# Tuning a minibinder against a 2-oxoacid dehydrogenase acyltransferase

The target is a Hyphomicrobiales protein containing a 2-oxoacid dehydrogenase acyltransferase catalytic domain.

Target sequence: MSRSFTEVPLTPLRKAIAARMTYANQTIPHFRLVANIEVDALLRWRAAINEANPVAKISVNDCFIKAVAVSLIDTPALNAQMTETAIHRFHSADISVVIAVEGGLATPVVRGADVKSVVSISAEVRDFAERAGRNALKMSEISGGSFSISNLGGYGVEQFDAIINPPQCAILAIGSASPRVVADRSGKTQIATMLTCTLSVDHRAVDGVEASKFLQSLRGAVSDPDRLR

Starting 90-residue binder: SEAEDNAMVEKVLEDFLQIITEGDFESFDLEKYGLTEKQLEKLYAKLESQIKAFEAEGNKDFVYQKIAQFLRYNLYKIKEQIEEIRRARQ

Co-folded model of the target and the binder:
Amino acid sequence: MSRSFTEVPLTPLRKAIAARMTYANQTIPHFRLVANIEVDALLRWRAAINEANPVAKISVNDCFIKAVAVSLIDTPALNAQMTETAIHRFHSADISVVIAVEGGLATPVVRGADVKSVVSISAEVRDFAERAGRNALKMSEISGGSFSISNLGGYGVEQFDAIINPPQCAILAIGSASPRVVADRSGKTQIATMLTCTLSVDHRAVDGVEASKFLQSLRGAVSDPDRLR
Amino acid sequence: SEAEDNAMVEKVLEDFLQIITEGDFESFDLEKYGLTEKQLEKLYAKLESQIKAFEAEGNKDFVYQKIAQFLRYNLYKIKEQIEEIRRARQ
Repeated sequence: MSRSFTEVPLTPLRKAIAARMTYANQTIPHFRLVANIEVDALLRWRAAINEANPVAKISVNDCFIKAVAVSLIDTPALNAQMTETAIHRFHSADISVVIAVEGGLATPVVRGADVKSVVSISAEVRDFAERAGRNALKMSEISGGSFSISNLGGYGVEQFDAIINPPQCAILAIGSASPRVVADRSGKTQIATMLTCTLSVDHRAVDGVEASKFLQSLRGAVSDPDRLR
Repeated sequence: SEAEDNAMVEKVLEDFLQIITEGDFESFDLEKYGLTEKQLEKLYAKLESQIKAFEAEGNKDFVYQKIAQFLRYNLYKIKEQIEEIRRARQ
């Protein structure tokens, strides 16, 4: 007996999307670095702010937006776009972020995240989510961006490699946070809340040292969250 | 004619899909085509059905979601333009 199958047609839209994804994956020399990051300090800091100011409702994602923004200022090479003739390094951290909306996800741009407080970023993200749910985002709010964050932690993904969104030179993939057994310097085991970040860079524009400095800055910002205010 | 309406809608759709392929989302301007209500309704129906099928797949990739957002934005603009035409007839 032969197996049957269900045919899913390649509609013109599906073909266009596939062509764009294929182009990005085949033409960008993706170089990837992985970091395991302890988030216990960040989680406590977020909880304290939300307890002191219940209307703020800061998410972990909001905290990462700010931490990435600070890290992009520390490592300008990552805050870049690739053109046919040049690399454009931007002075403002305009971060395209994934947020949950009814029926899917939206990817608005938090502009100037480097000069905004986490409370302000959180309010802006909530406003984007509400308006995206009723199709009221403007083109200026969804276009561009100098860097992207893709967070699949809410879906239980431990680690993944994101595809760079041209013409940006980098994207950060954030996995789920979970308790892990880790060792301290003395070799003693402890339990820490850890997540895995995968940084994908366009290796034509960003070298390994620059990418590693970004992850070091990110780990530092997450470990000392008073810097995120 | 219906054939002329279908040809215009297919032209707009082809241009729209080219924008998606190239990723130059800001260059698309629906209003420049001067579409009639009937043409806008046909375009809306074609785009809506493809977007619904696409979103039902649940793809969480960032680039896919960026494209989906562009599509939803333009569906809203089409609907807004249809309503404007209908109000002008009242």

One side of the site is a target helix carrying P12, L13, R14, A16, I17, R20 and M21, which binder helices 1, 2 and 3 all touch. Helix 3 also reaches a patch around target V98, S148 and I171, and continues past target T107, I142 and N135.

Nothing here is measured in a lab: the structures are predicted, and each effect is judged from the modelled interface. Each mutant is built on the template, meaning the best design so far, and compared with it.

## 1. N59I

Binder N59 sits in the loop before helix 3, with no stable target contact. The mutation is expected to enhance affinity, and this mutant becomes the template. I59 has no stable contact in this model either, but binder F54 gains target R14, and binder F62 gains target I149 and S150. The benefit may be indirect, through how the loop seats its neighbours.

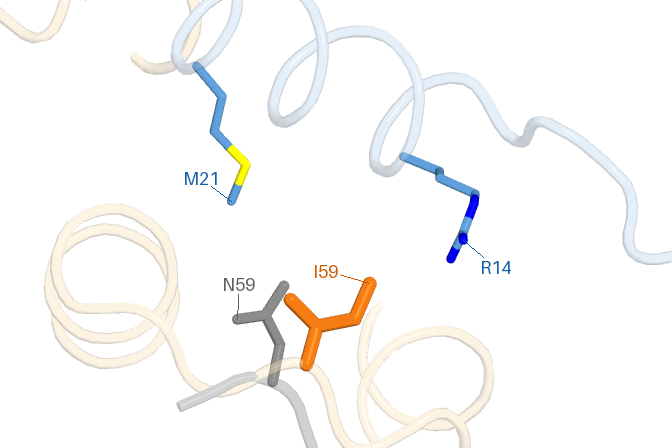
N59I with target R14 and M21, showing the old side chain in gray, the new in orange and target residues in blue. Here and below, any dashes link polar atoms that lie close in one sampled model; only those that persist from model to model count as bonds in the text.

## 2. L17A

L17, on binder helix 1, rests against target P12, L13 and A16. Alanine outperforms leucine in silico and is carried forward. Of those contacts it keeps only P12, so a smaller side chain may simply let the two helices fit more comfortably.

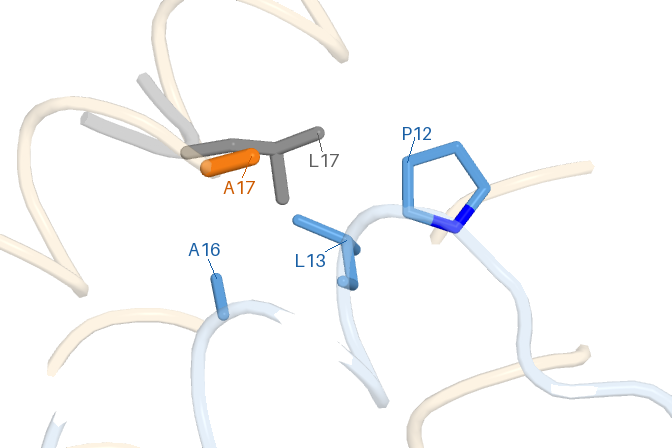
L17A beside target P12, L13 and A16.

## 3. A17M/E22H

In binder helix 1, A17 touches target P12, and E22 makes a backbone hydrogen bond to target R20. The pair is expected to reduce affinity sharply. M17 restores leucine's contacts, while H22 only grazes target R20. Renewed bulk or the loss of an acid near arginine could be responsible.

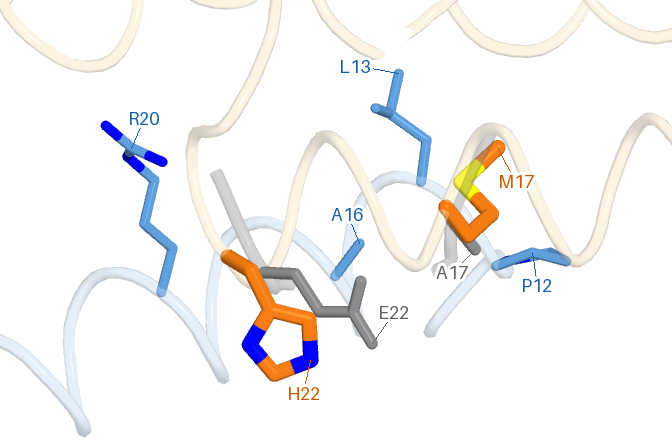
A17M/E22H with target P12, L13, A16 and R20.

## 4. D61L

Binder loop residue D61 lies against target I163 and hydrogen-bonds to its backbone. This mutant underperforms badly in silico. L61 meets target L105 instead, the binder shifts, and its E26 loses target M139 and S143. Leucine's side chain cannot hydrogen-bond, which suggests that the aspartate helps position the binder.

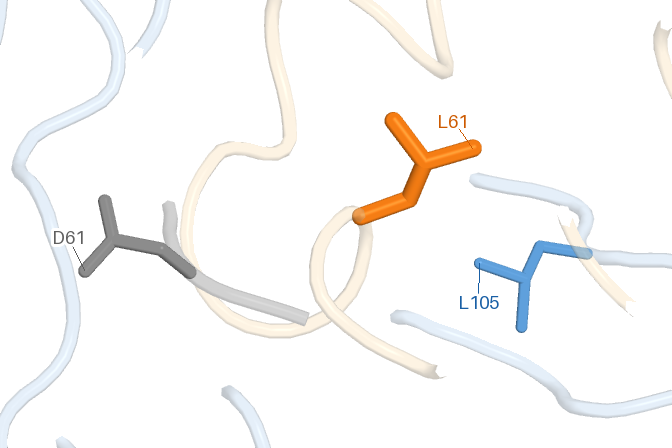
D61L near target L105, with the old binder laid onto the new pose.

## 5. Q65S

Q65, on binder helix 3, contacts target V98 and L105. Serine is expected to reduce affinity greatly. It reaches only L105, and binder E22 loses its bond to target R20. Glutamine's length probably helps fill this part of the interface.

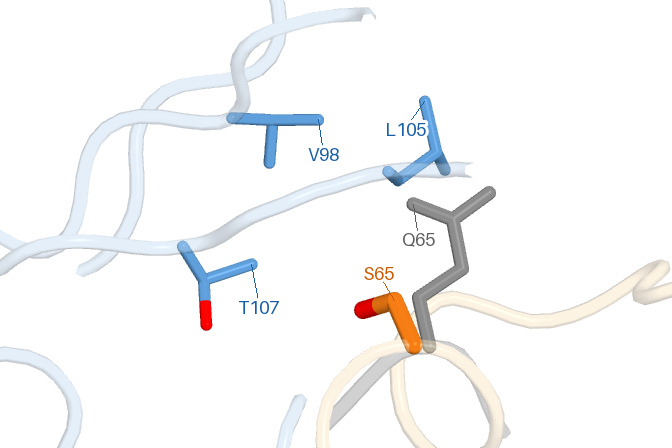
Q65S with target V98, L105 and T107.

## 6. A17S

Binder A17 leans on target P12. With serine, predicted affinity is about the same, so alanine stays. S17 lightly brushes target P12, L13 and A16, consistent with small size mattering more here than hydrophobicity.

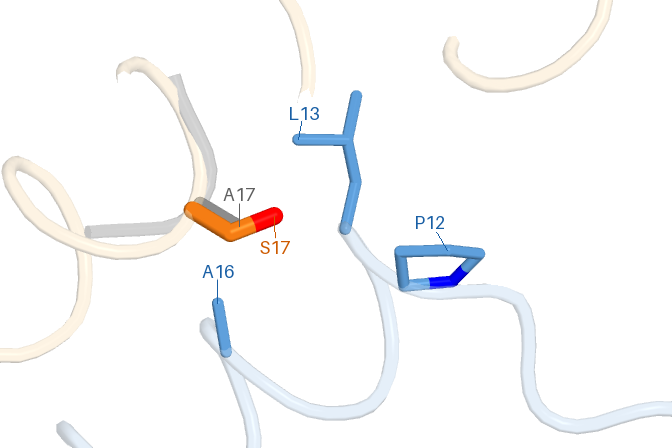
A17S facing target P12, L13 and A16.

## 7. Y76W

Y76, farther along binder helix 3, touches and hydrogen-bonds to target N135. The mutant roughly matches the template in silico and is not kept. W76 still lies against N135 and bonds to its backbone, so either aromatic seems able to do the job.

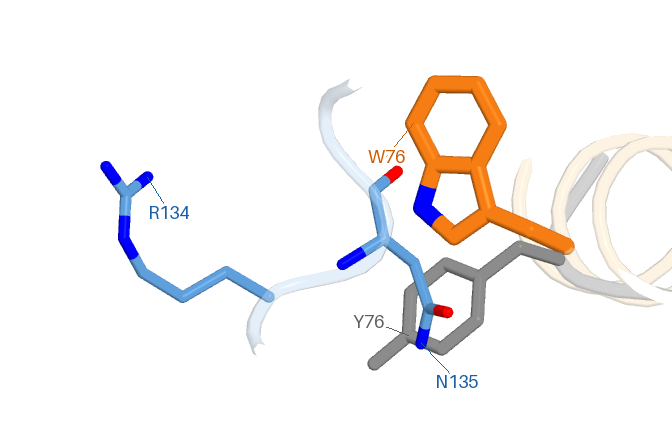
Y76W beside target R134 and N135.

## 8. Q65Y/Q69I

On binder helix 3, Q65 contacts target V98 and L105, while Q69 touches target A106 and I142 and hydrogen-bonds to the target T107 backbone. Together the mutations are expected to reduce affinity severely. The binder cannot be placed reliably, so its contacts offer no explanation. Crowding by tyrosine and isoleucine's lack of a polar group are both plausible causes.

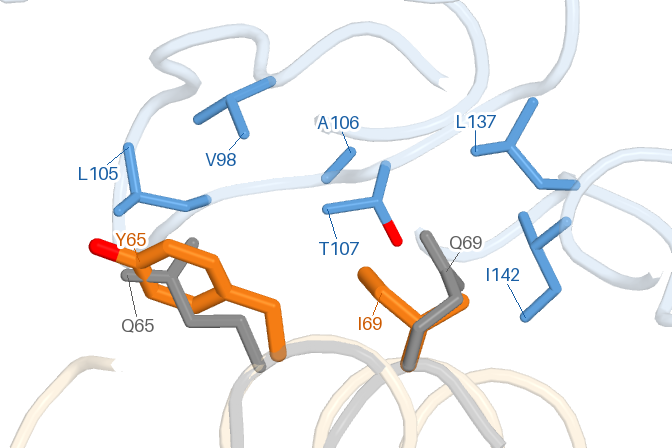
Q65Y/Q69I with target V98, L105, A106, T107, L137 and I142.

## 9. F25Y/K46N

Binder loop residue F25 grazes target M139, and K46 on binder helix 2 has no consistent target partner. The double mutant outperforms the template in silico and replaces it. Y25 only skims target R20 and M139, and N46 still lacks a partner. These contacts do not explain the gain, and neither mutation can be credited alone.

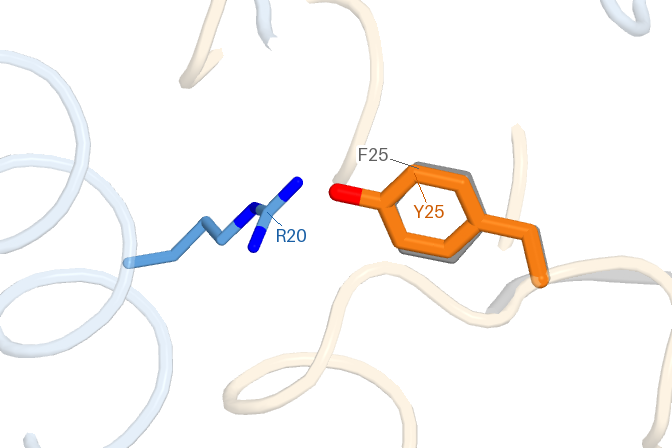
F25Y near target R20.

## 10. F62Q/R72H

On binder helix 3, F62 nestles among target S96, V97, V98, S148, N165 and I171, while R72 brushes target E102, G103, L105 and N135. The combination is expected to reduce affinity. Q62 hydrogen-bonds to the backbone of target S96 and I149 but covers less of the patch, and H72 makes no lasting contact. The new bonds may not repay the lost aromatic packing, though R72H could also contribute.

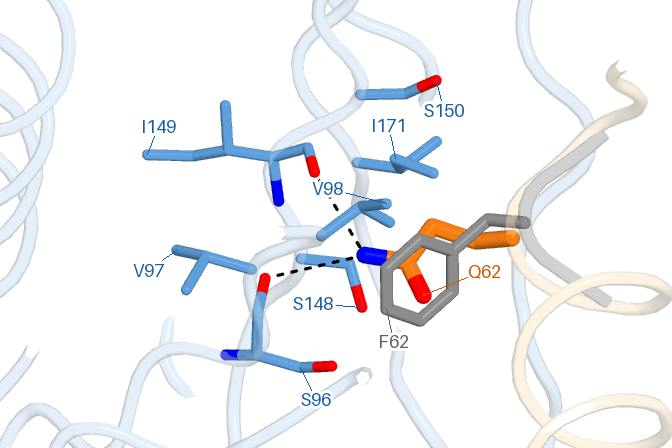
F62Q among target S96, V97, V98, S148, I149, S150 and I171.

## 11. Y25F/V63E

Binder Y25 skims target R20 and M139, and V63 on helix 3 fits against target M21, I163 and N165. In silico, this mutant underperforms by a wide margin. F25 settles on target M139, and E63 forms a salt bridge with target R20, which loses its bond to binder E22. A charge probably suits valine's snug site poorly, although the reversion at binder position 25 may share the blame.

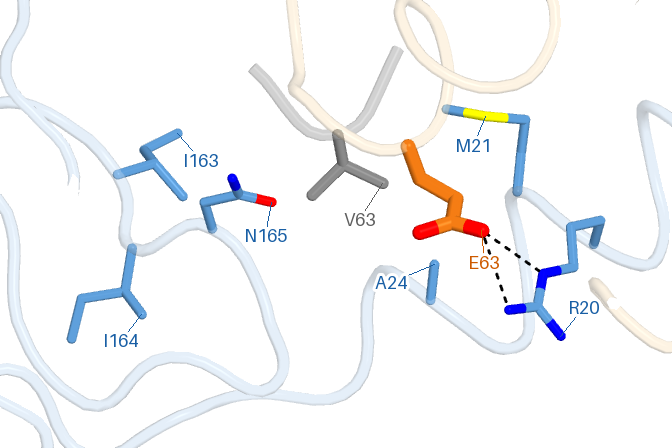
V63E with target R20, M21, A24, I163 and N165.

## 12. T21I/V63E

T21, on binder helix 1, makes glancing contact with target A16, A19 and R20, and binder V63 sits against target M21, I163 and N165. Predicted affinity falls steeply. Binder I21 touches target A16, while E63 again pairs with target R20 and the binder E22 bond again disappears. Two large losses sharing V63E make it the likely cause, though it is not tested alone.

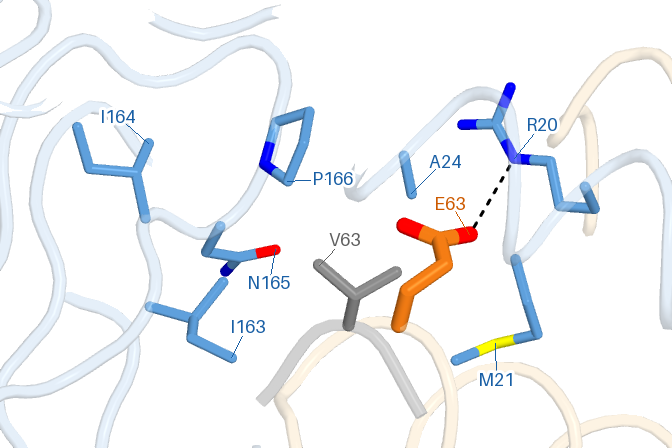
V63E amid target R20, M21, A24, I163, N165 and P166.

## 13. V63Y/Y64W

Binder V63 contacts target M21, I163 and N165, and its neighbour Y64 covers target I17 and M21. Enlarging both is expected to reduce affinity strongly. Y63 trades target I163 for R20, W64 keeps the same partners, and binder I59 loses the contacts it now has with target L152 and Y155. The added bulk may unseat the preceding loop.

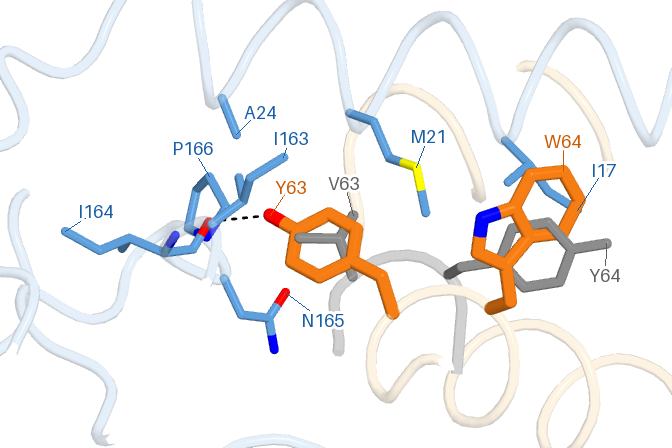
V63Y/Y64W with target I17, M21, A24, I163 and N165.

## 14. F54Y

F54, on binder helix 2, lies across target L13, R14 and I17. Tyrosine underperforms in silico. It gains hydrogen bonds to target T11 and the R14 backbone but loses L13. Stripping water from the hydroxyl and giving up that nonpolar contact likely cost more than the bonds return.

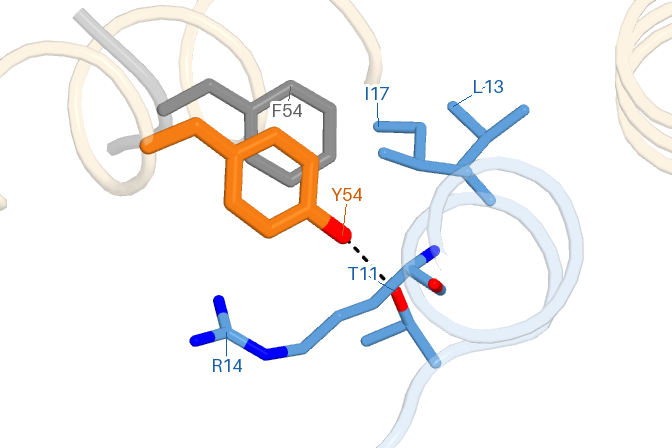
F54Y against target T11, L13, R14 and I17.

## 15. A17M/N74Q

In this template, binder A17 just brushes target P12, L13 and A16, and N74 on binder helix 3 has no stable contact. The mutations are expected to reduce affinity substantially. M17 presses on those same residues, Q74 grazes target M139, and binder I20 and F54 lose target I17 and R14, respectively. As in mutant 3, methionine may wedge the helices apart, but its effect is not isolated.

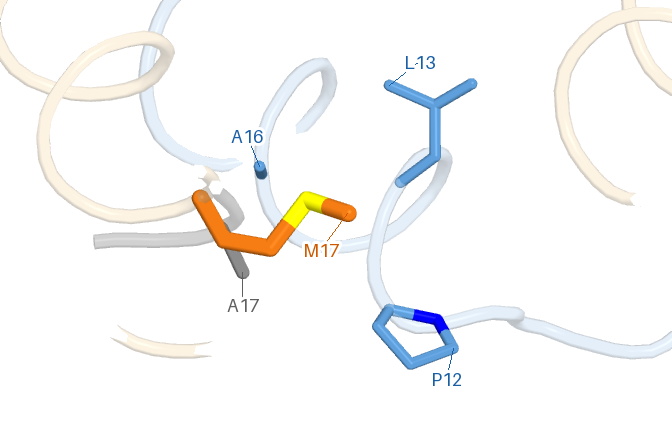
A17M beside target P12, L13 and A16.

## 16. I67W

I67, on binder helix 3, sits against target I17 and R20. The mutant heavily underperforms the template in silico. W67 adds target M21, but the binder moves, and its E22 and E26 lose their hydrogen bonds to target R20 and S143. The indole appears too large for the original arrangement.

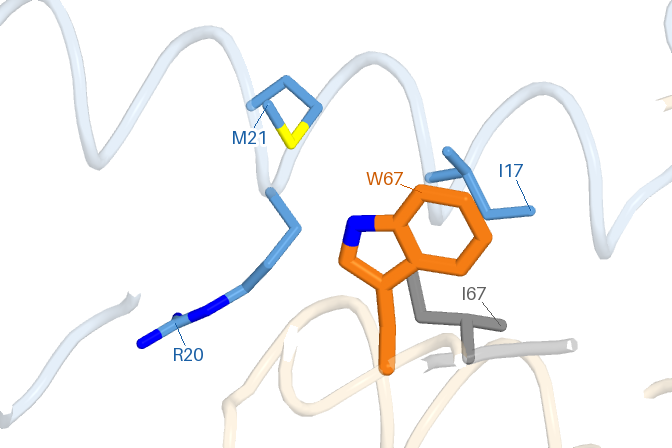
I67W with target I17, R20 and M21.

## 17. Y64F

Binder Y64 covers target I17 and M21. Removing its hydroxyl leaves expected affinity essentially unchanged, and the template keeps tyrosine. F64 retains target I17 but not M21, suggesting that the ring matters more than the hydroxyl.

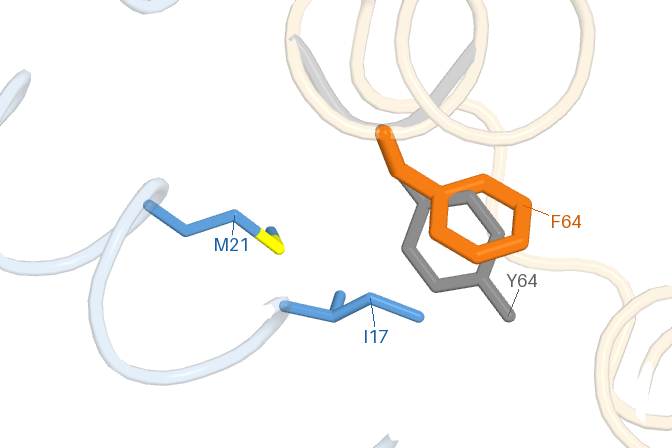
Y64F next to target I17 and M21.

## What this target wants from a binder

The best design is mutant 9, which carries L17A/F25Y/K46N/N59I and far outperforms the start in silico.

Final sequence: SEAEDNAMVEKVLEDFAQIITEGDYESFDLEKYGLTEKQLEKLYANLESQIKAFEAEGIKDFVYQKIAQFLRYNLYKIKEQIEEIRRARQ

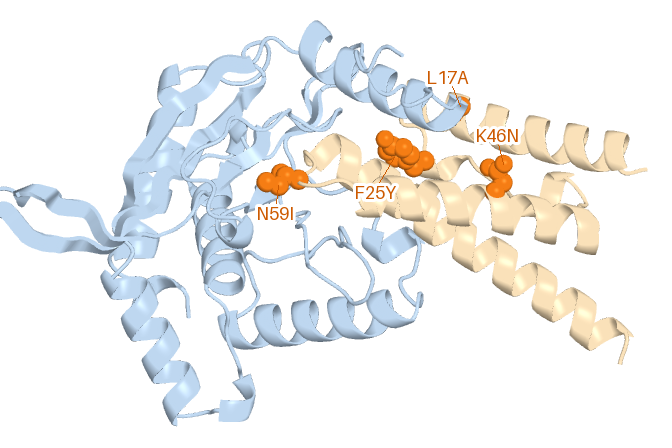
The final complex, with the target pale blue, the binder pale orange and side chains that differ from the start as orange spheres.

Binder helix 3 carries most of the modelled interface. There the predictions favor an aromatic at 62, compact hydrophobic residues at 63 and 67, and glutamines at 65 and 69, though the evidence for 62, 63 and 69 comes from paired mutations. Position 64 accepts tyrosine or phenylalanine, and 76 tyrosine or tryptophan. Binder K66 hydrogen-bonds to target S96, T107 and I142, and binder Y73 covers target K138, M139 and I142, but neither is varied.

Elsewhere on the binder, the predictions favor a small residue at 17, phenylalanine at 54, aspartate at 61 and isoleucine at 59, which in the final model rests on target L152 and Y155. They disfavor extra bulk at binder positions 17, 63 and 67, and trading a good nonpolar fit at 54, 62 or 63 for new hydrogen bonds or a salt bridge.